Interviewer: How does a small helical binder cover a hydrophobic patch while accommodating the charges and backbone groups around it? That is the problem posed by this site on the bacterial ribonuclease VapC.

The target sequence is MIGLDTNVLVRFLVEDDPDQGRAARALFDRLTEADPGFLSREVMIETVWVLERAYRFDRAQISGALSGLLDAAELVIEAGEDIALALERYRKGGPGMADHMIRIAADRAGCDTVYTFDRKAAAQGDMTLLT

The starting binder is SEEEEELERKAEELVREVRSGELTSIEELDKAIEELEELIERAVKYPPLNATFNWLYMLVVFKRKRLAR

Backbone model:
Amino acid sequence: MIGLDTNVLVRFLVEDDPDQGRAARALFDRLTEADPGFLSREVMIETVWVLERAYRFDRAQISGALSGLLDAAELVIEAGEDIALALERYRKGGPGMADHMIRIAADRAGCDTVYTFDRKAAAQGDMTLLT
Amino acid sequence: SEEEEELERKAEELVREVRSGELTSIEELDKAIEELEELIERAVKYPPLNATFNWLYMLVVFKRKRLAR
């Protein structure tokens, strides 16, 4: 099992660097269920941010791509069920992907609420604005 | 553009086909791979479409390899 960094995943998806894109594709082609690639939750969250900010993808395009990765048996995605839930919420609106993941992690820990200074996260992400 | 709109329609169709599980034979998967290889090249200047064709290609190639075992 091998770990995949954010930049490898982005080069595979976007192919804006021919040499790195070719190397990333060759790496993905070697993955199997028995010898999978690993994507951490940190890589998944960072990939959303990069596609949104650097490449100007909309939420439907980002959610589609990352959901496609979740469908691959040859990829082991850390906290895959939480990532899937966060992507579903992210697609529907509200704050960024990281905030959706923060709220889900807080639920798993049994938190009563999550305090934030972020007005959007409080209004749309089921968090409590700290004043 | 007219080319971007055509690629968008093809992406929507392929997303549906791949996710519904309609592509079940080696022949169907090989045909999809050939089409996706062309679409990936055509979509280079449209990054979100290029990304869509790349993750579709990944899923189809993975499924094709699993069926060939």
């Amino acid at each position: 099992m091998i770990g995949l960094d954010t930049n490898v995943l982005v080069r595979f998806l976007v192919e804006d660097d021919p040499d790195q894109g070719r190397a990333a594709r060759a790496l993905f082609d070697r993955l199997t269920e028995a010898d999978p690639g690993f994507l951490s939750r940190e890589v998944m969250i960072e990939t959303v941010w990069v596609l949104e900010r650097a490449y100007r993808f909309d939420r439907a395009q980002i959610s589609g791509a990352l959901s496609g990765l979740l469908d691959a048996a040859e990829l082991v995605i850390e906290a895959g069920e939480d990532i899937a839930l966060a992507l579903e919420r992210y697609r529907k609106g509200g704050p960024g992907m990281a905030d959706h993941m923060i709220r889900i992690a807080a639920d798993r820990a049994g938190c009563d609420t999550v305090y934030t200074f972020d007005r959007k996260a409080a209004a749309q992400g089921d968090m409590t604005l700290l004043t | 553009s007219e080319e971007e709109e055509e690629l968008e329609r093809k992406a929507e169709e392929l997303v549906r086909e791949v996710r519904s599980g309609e592509l079940t034979s080696i022949e169907e998967l090989d045909k999809a791979i050939e089409e996706l290889e062309e679409l990936i090249e055509r979509a280079v200047k449209y990054p979100p479409l290029n990304a869509t064709f790349n993750w579709l290609y990944m899923l189809v190639v993975f499924k094709r390899k699993r069926l060939a075992r």

Designer: Nothing here is measured: the structures are computed, and every outcome is a prediction drawn from them.

Interviewer: What does Phe62Leu do to the binder?

Designer: Phe62, on the third helix, lies against the target's Leu31, Ala72 and Glu74. Leucine is predicted to impair binding severely. The model finds no reliable placement for the binder, so a smaller hydrophobic group may be insufficient here.

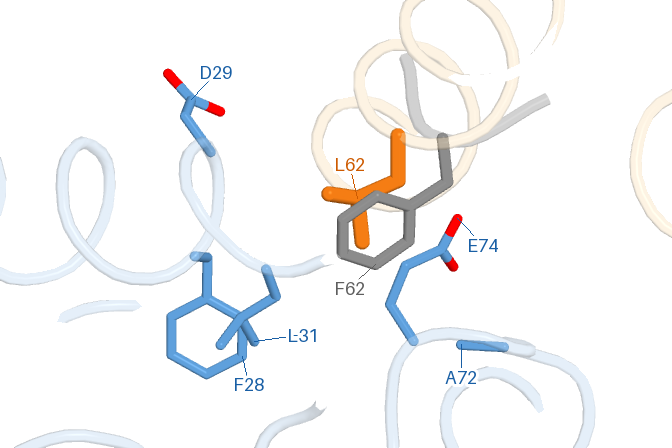
Phe62Leu near target Phe28, Leu31, Ala72 and Glu74, with the old side chain gray, the new one orange and target residues blue. Dashes in these pictures mark polar contacts in a single prediction; the text goes by what most predictions agree on, which may be fewer bonds.

Interviewer: And Ala51Tyr?

Designer: Ala51 touches target Leu13 and Phe57, with a backbone-to-backbone hydrogen bond to Leu13. This variant ranks far lower, and its docking is uncertain. Such a close approach probably leaves no room for a ring.

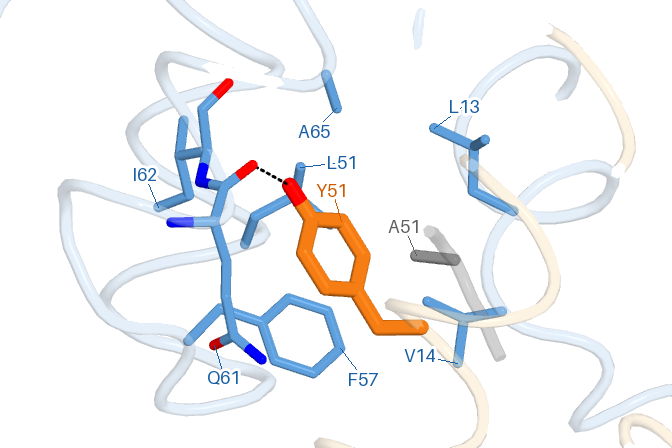
Ala51Tyr with target Leu13, Val14, Phe57 and Gln61.

Interviewer: What about Pro48Ser?

Designer: Pro48 rests on target Phe57 and Gln61. Predicted binding is essentially unchanged. Serine keeps those contacts and adds a hydrogen bond to Gln61, perhaps only replacing one to water. Proline stays.

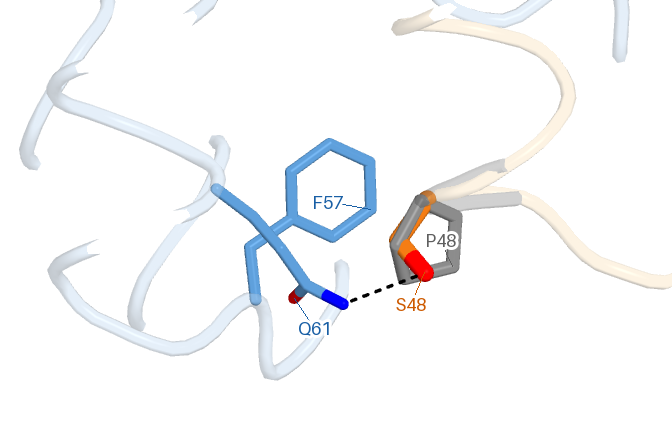
Pro48Ser with target Phe57 and Gln61.

Interviewer: How does Lys65Leu fare?

Designer: Lys65 hydrogen-bonds to the backbone of target Asp29. The substitution is predicted to destabilize the complex. Leucine touches Asp29, but its side chain cannot donate that bond. Despite added contacts elsewhere, binder Ala51 also loses its hydrogen bond, and both losses may contribute.

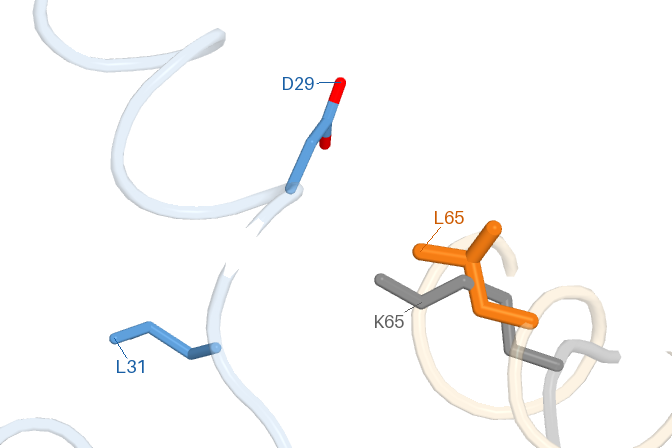
Lys65Leu with target Asp29 and Leu31.

Interviewer: What happens with Phe62Met?

Designer: This replaces the ring beside target Leu31, Ala72 and Glu74. By the model, the variant is much less likely to bind, and no dependable arrangement emerges. Methionine is hydrophobic but flexible, which suggests that the ring's broad, rigid shape matters.

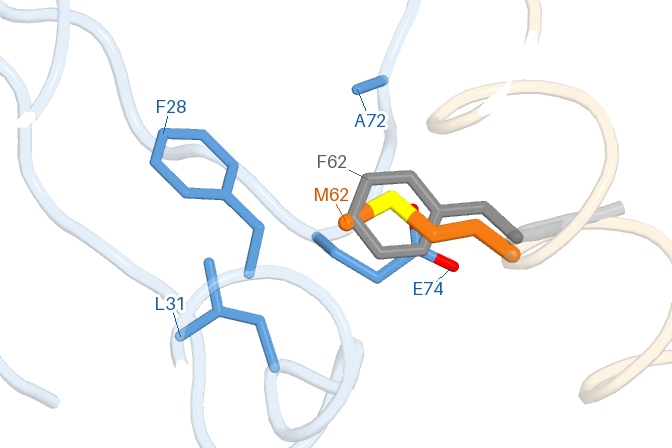
Phe62Met with target Phe28, Leu31, Ala72 and Glu74.

Interviewer: And Ala51Glu together with Phe62Asp?

Designer: Ala51 meets target Leu13 and Phe57, while Phe62 meets Leu31, Ala72 and Glu74. The pair ranks far lower, with no trustworthy complex. Burying carboxylates against hydrophobic surface is probably costly, though neither substitution can be blamed individually.

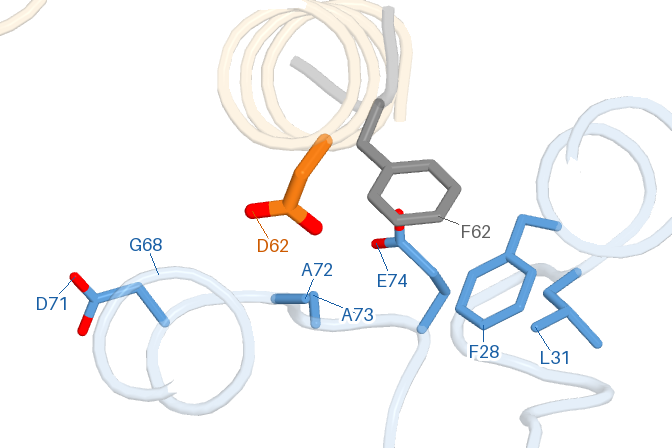
Phe62Asp with target Phe28, Leu31, Asp71, Ala72 and Glu74.

Interviewer: What about Asn54Met?

Designer: Asn54 hydrogen-bonds to the backbone of target Leu13 and touches Glu15. The ranking hardly moves. Methionine leans on target Phe12 instead, and binder Ala51 loses its backbone bond. Hydrophobic contact may offset the missing polar ones. Asparagine is retained.

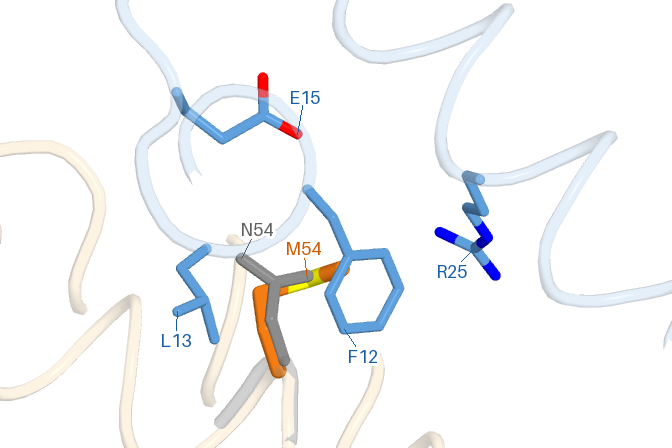
Asn54Met with target Phe12, Leu13, Glu15 and Arg25.

Interviewer: Does Arg69Ile change anything?

Designer: Arg69, the binder's last residue, forms a salt bridge with target Glu33. Predicted binding stays about level, although isoleucine makes no lasting contact. A bridge at a chain end is probably too mobile to contribute much. The parent sequence is unchanged.

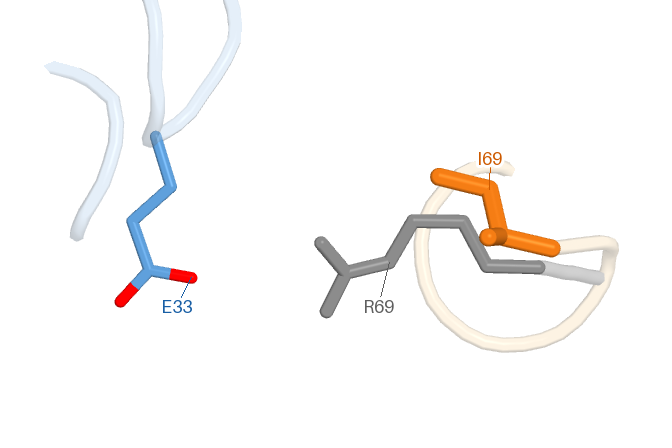
Arg69Ile with target Glu33.

Interviewer: And Tyr57Phe?

Designer: The binder's Tyr57 lies against target Arg25. This variant ranks about the same. Phenylalanine has no persistent partner, while binder Lys65 gains a salt bridge to target Asp29. Either that compensates or the tyrosine contact is worth little. Tyrosine stays.

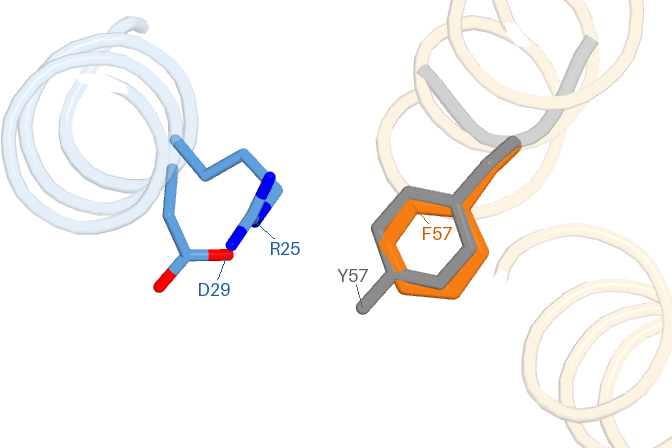
Tyr57Phe with target Arg25 and Asp29.

Interviewer: What comes of Asn50Gln?

Designer: Asn50 only grazes target Leu13, Val14 and Glu15. The substitution is predicted to improve binding, and it enters the parent sequence. Glutamine touches Glu15 and hydrogen-bonds to its backbone, plausibly thanks to the extra methylene's reach. Binder Asn54 also gains a hydrogen bond to Glu15, and Lys65 one to the backbone of target Leu31.

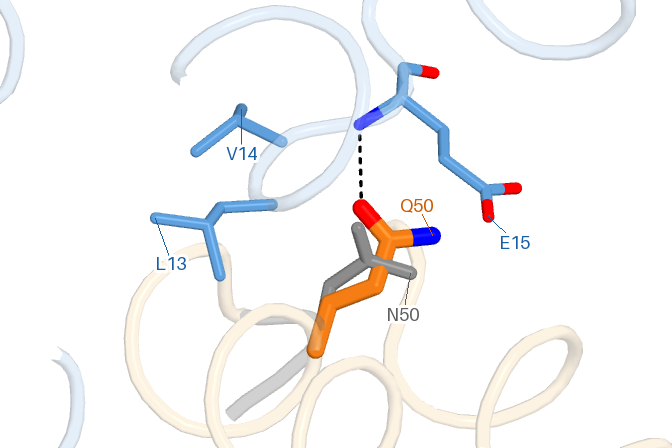
Asn50Gln with target Leu13, Val14 and Glu15.

Interviewer: How about Met58Phe?

Designer: Met58 nestles among target Phe12, Phe28, Leu69 and Leu75. The variant is predicted to bind far more weakly. The ring trades Leu69 for Ala72, and the newly gained hydrogen bonds from binder Asn54 and Lys65 disappear. A rigid ring may fit this hollow poorly and nudge the helix aside.

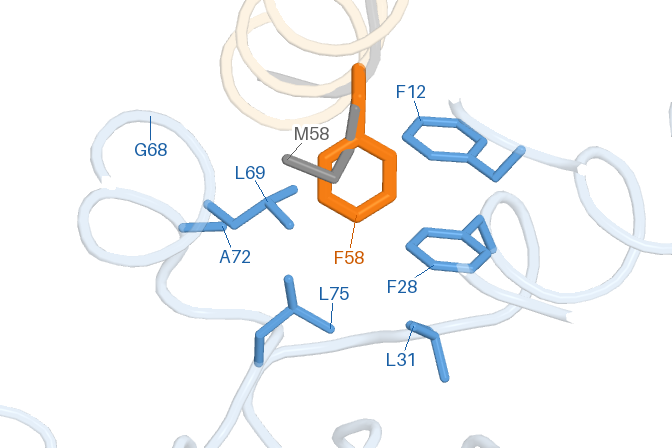
Met58Phe with target Phe12, Phe28, Leu69, Ala72 and Leu75.

Interviewer: And Phe62Arg?

Designer: Phe62 still contacts target Leu31, Ala72 and Glu74. Arginine is predicted to destabilize the complex greatly, and the model cannot settle on a binding mode. Any attraction to Glu74 apparently fails to compensate for the ring, whose loss is common to every substitution here.

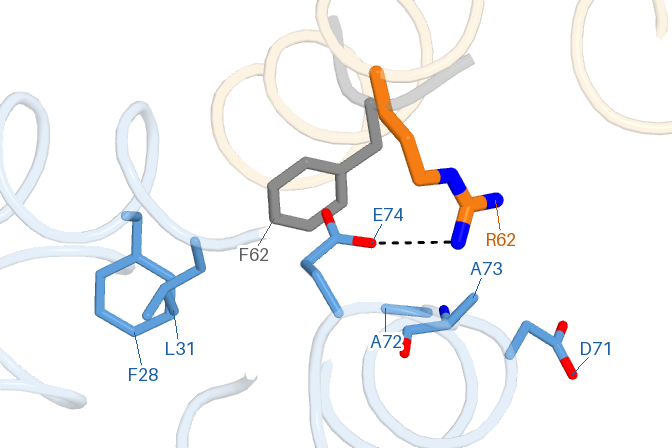
Phe62Arg with target Phe28, Leu31, Ala72 and Glu74.

Interviewer: What about Arg19Asn with Asn54His?

Designer: Arg19, on the first helix, forms a salt bridge with target Asp71. Asn54 now hydrogen-bonds to target Glu15 and Arg25 and to the backbone of Phe12 and Leu13. The combination ranks far lower. Asn19 scarcely reaches Asp71, and His54 keeps the Glu15 bond but loses the others. Binder Gln50 and Ala51 lose their backbone bonds too. Histidine may crowd this stretch, but its effect cannot be separated from that of the lost bridge.

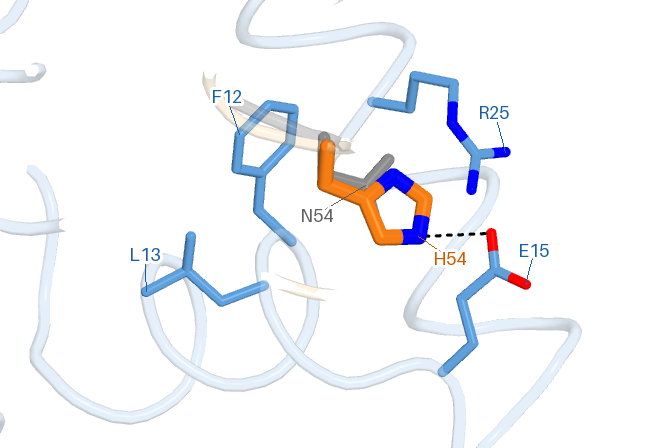
Asn54His with target Phe12, Leu13, Glu15 and Arg25.

Interviewer: And Ser20Gly with Leu59His?

Designer: Ser20 has no regular target partner, while Leu59 touches target Asp71 and Ala72. By the model, this variant is more likely to bind, so both substitutions join the parent sequence. His59 keeps those contacts and adds a hydrogen bond to the backbone of target Gly68, while Gly20 stays clear of the target. The new bond is a plausible explanation, but neither substitution is assessed alone.

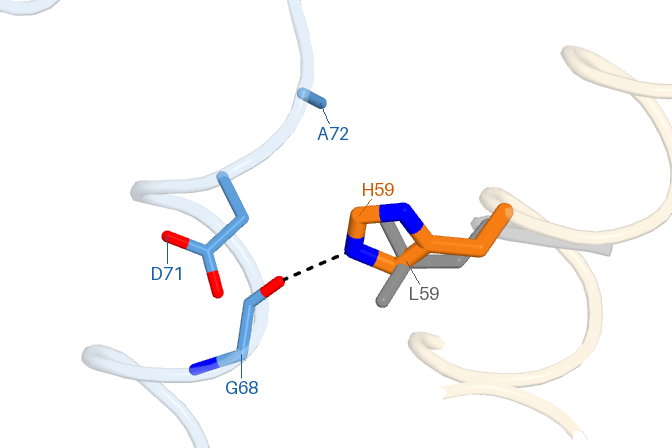
Leu59His with target Gly68, Asp71 and Ala72.

Interviewer: What does Gln50Lys do?

Designer: In the current parent sequence, Gln50 rests against target Glu15. Predicted binding is much the same. Lysine also touches Glu15 and hydrogen-bonds to its backbone, with no salt bridge appearing. Reach and a donor group seem to matter more than charge. Glutamine remains.

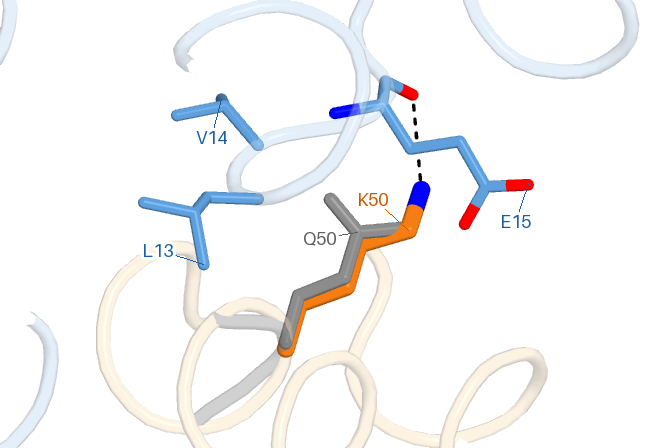
Gln50Lys with target Leu13, Val14 and Glu15.

Interviewer: And Tyr57Arg?

Designer: The binder's Tyr57 lies along target Arg25 and now hydrogen-bonds to Asp29. The variant is predicted to bind more tightly and becomes the parent sequence. Arginine keeps the Arg25 contact and forms a salt bridge with Asp29, which probably outweighs the nearby like charge. Binder Pro47 and Val61 gain contacts with target Val14 and Asp29, respectively, though Asn54 loses its bond to Glu15.

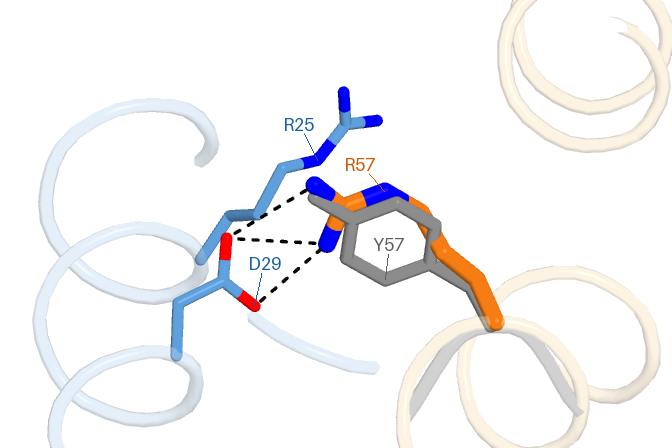
Tyr57Arg with target Arg25 and Asp29.

Interviewer: Which design comes out best overall?

Designer: The one carrying Ser20Gly, Asn50Gln, Tyr57Arg and Leu59His. It ranks far higher than the start, and its interface is predicted with confidence.

Its sequence is SEEEEELERKAEELVREVRGGELTSIEELDKAIEELEELIERAVKYPPLQATFNWLRMHVVFKRKRLAR

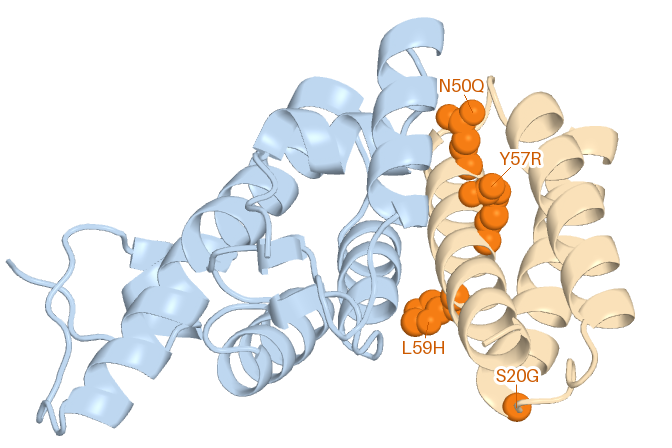
The final complex, with the target pale blue, the binder pale orange and side chains that differ from the start as orange spheres.

Interviewer: So what does this target want from a binder?

Designer: The predictions favor a helix with closely fitted hydrophobic side chains: small Ala51 against target Leu13 and Phe57, flexible Met58 among target Phe12, Phe28, Leu69 and Leu75, and aromatic Phe62 by target Leu31 and Ala72. Binder Trp55 covers target Ala65 and Gly68, though it is never varied.

Around these, the model prefers polar side chains that reach a partner. Binder position 50 suits a long donor for the target's Glu15 backbone, 57 an arginine for Asp29, and 65 a lysine for the Asp29 and Leu31 backbone. Histidine at 59, bonding to the Gly68 backbone, is favored at least alongside binder Gly20. Positions 48 and 69 tolerate the substitutions tried, and 54 accepts methionine.

The predictions argue against bulk at 51, a rigid ring at 58, losing the ring at 62 or the donor at 65, and pairing Arg19Asn with Asn54His.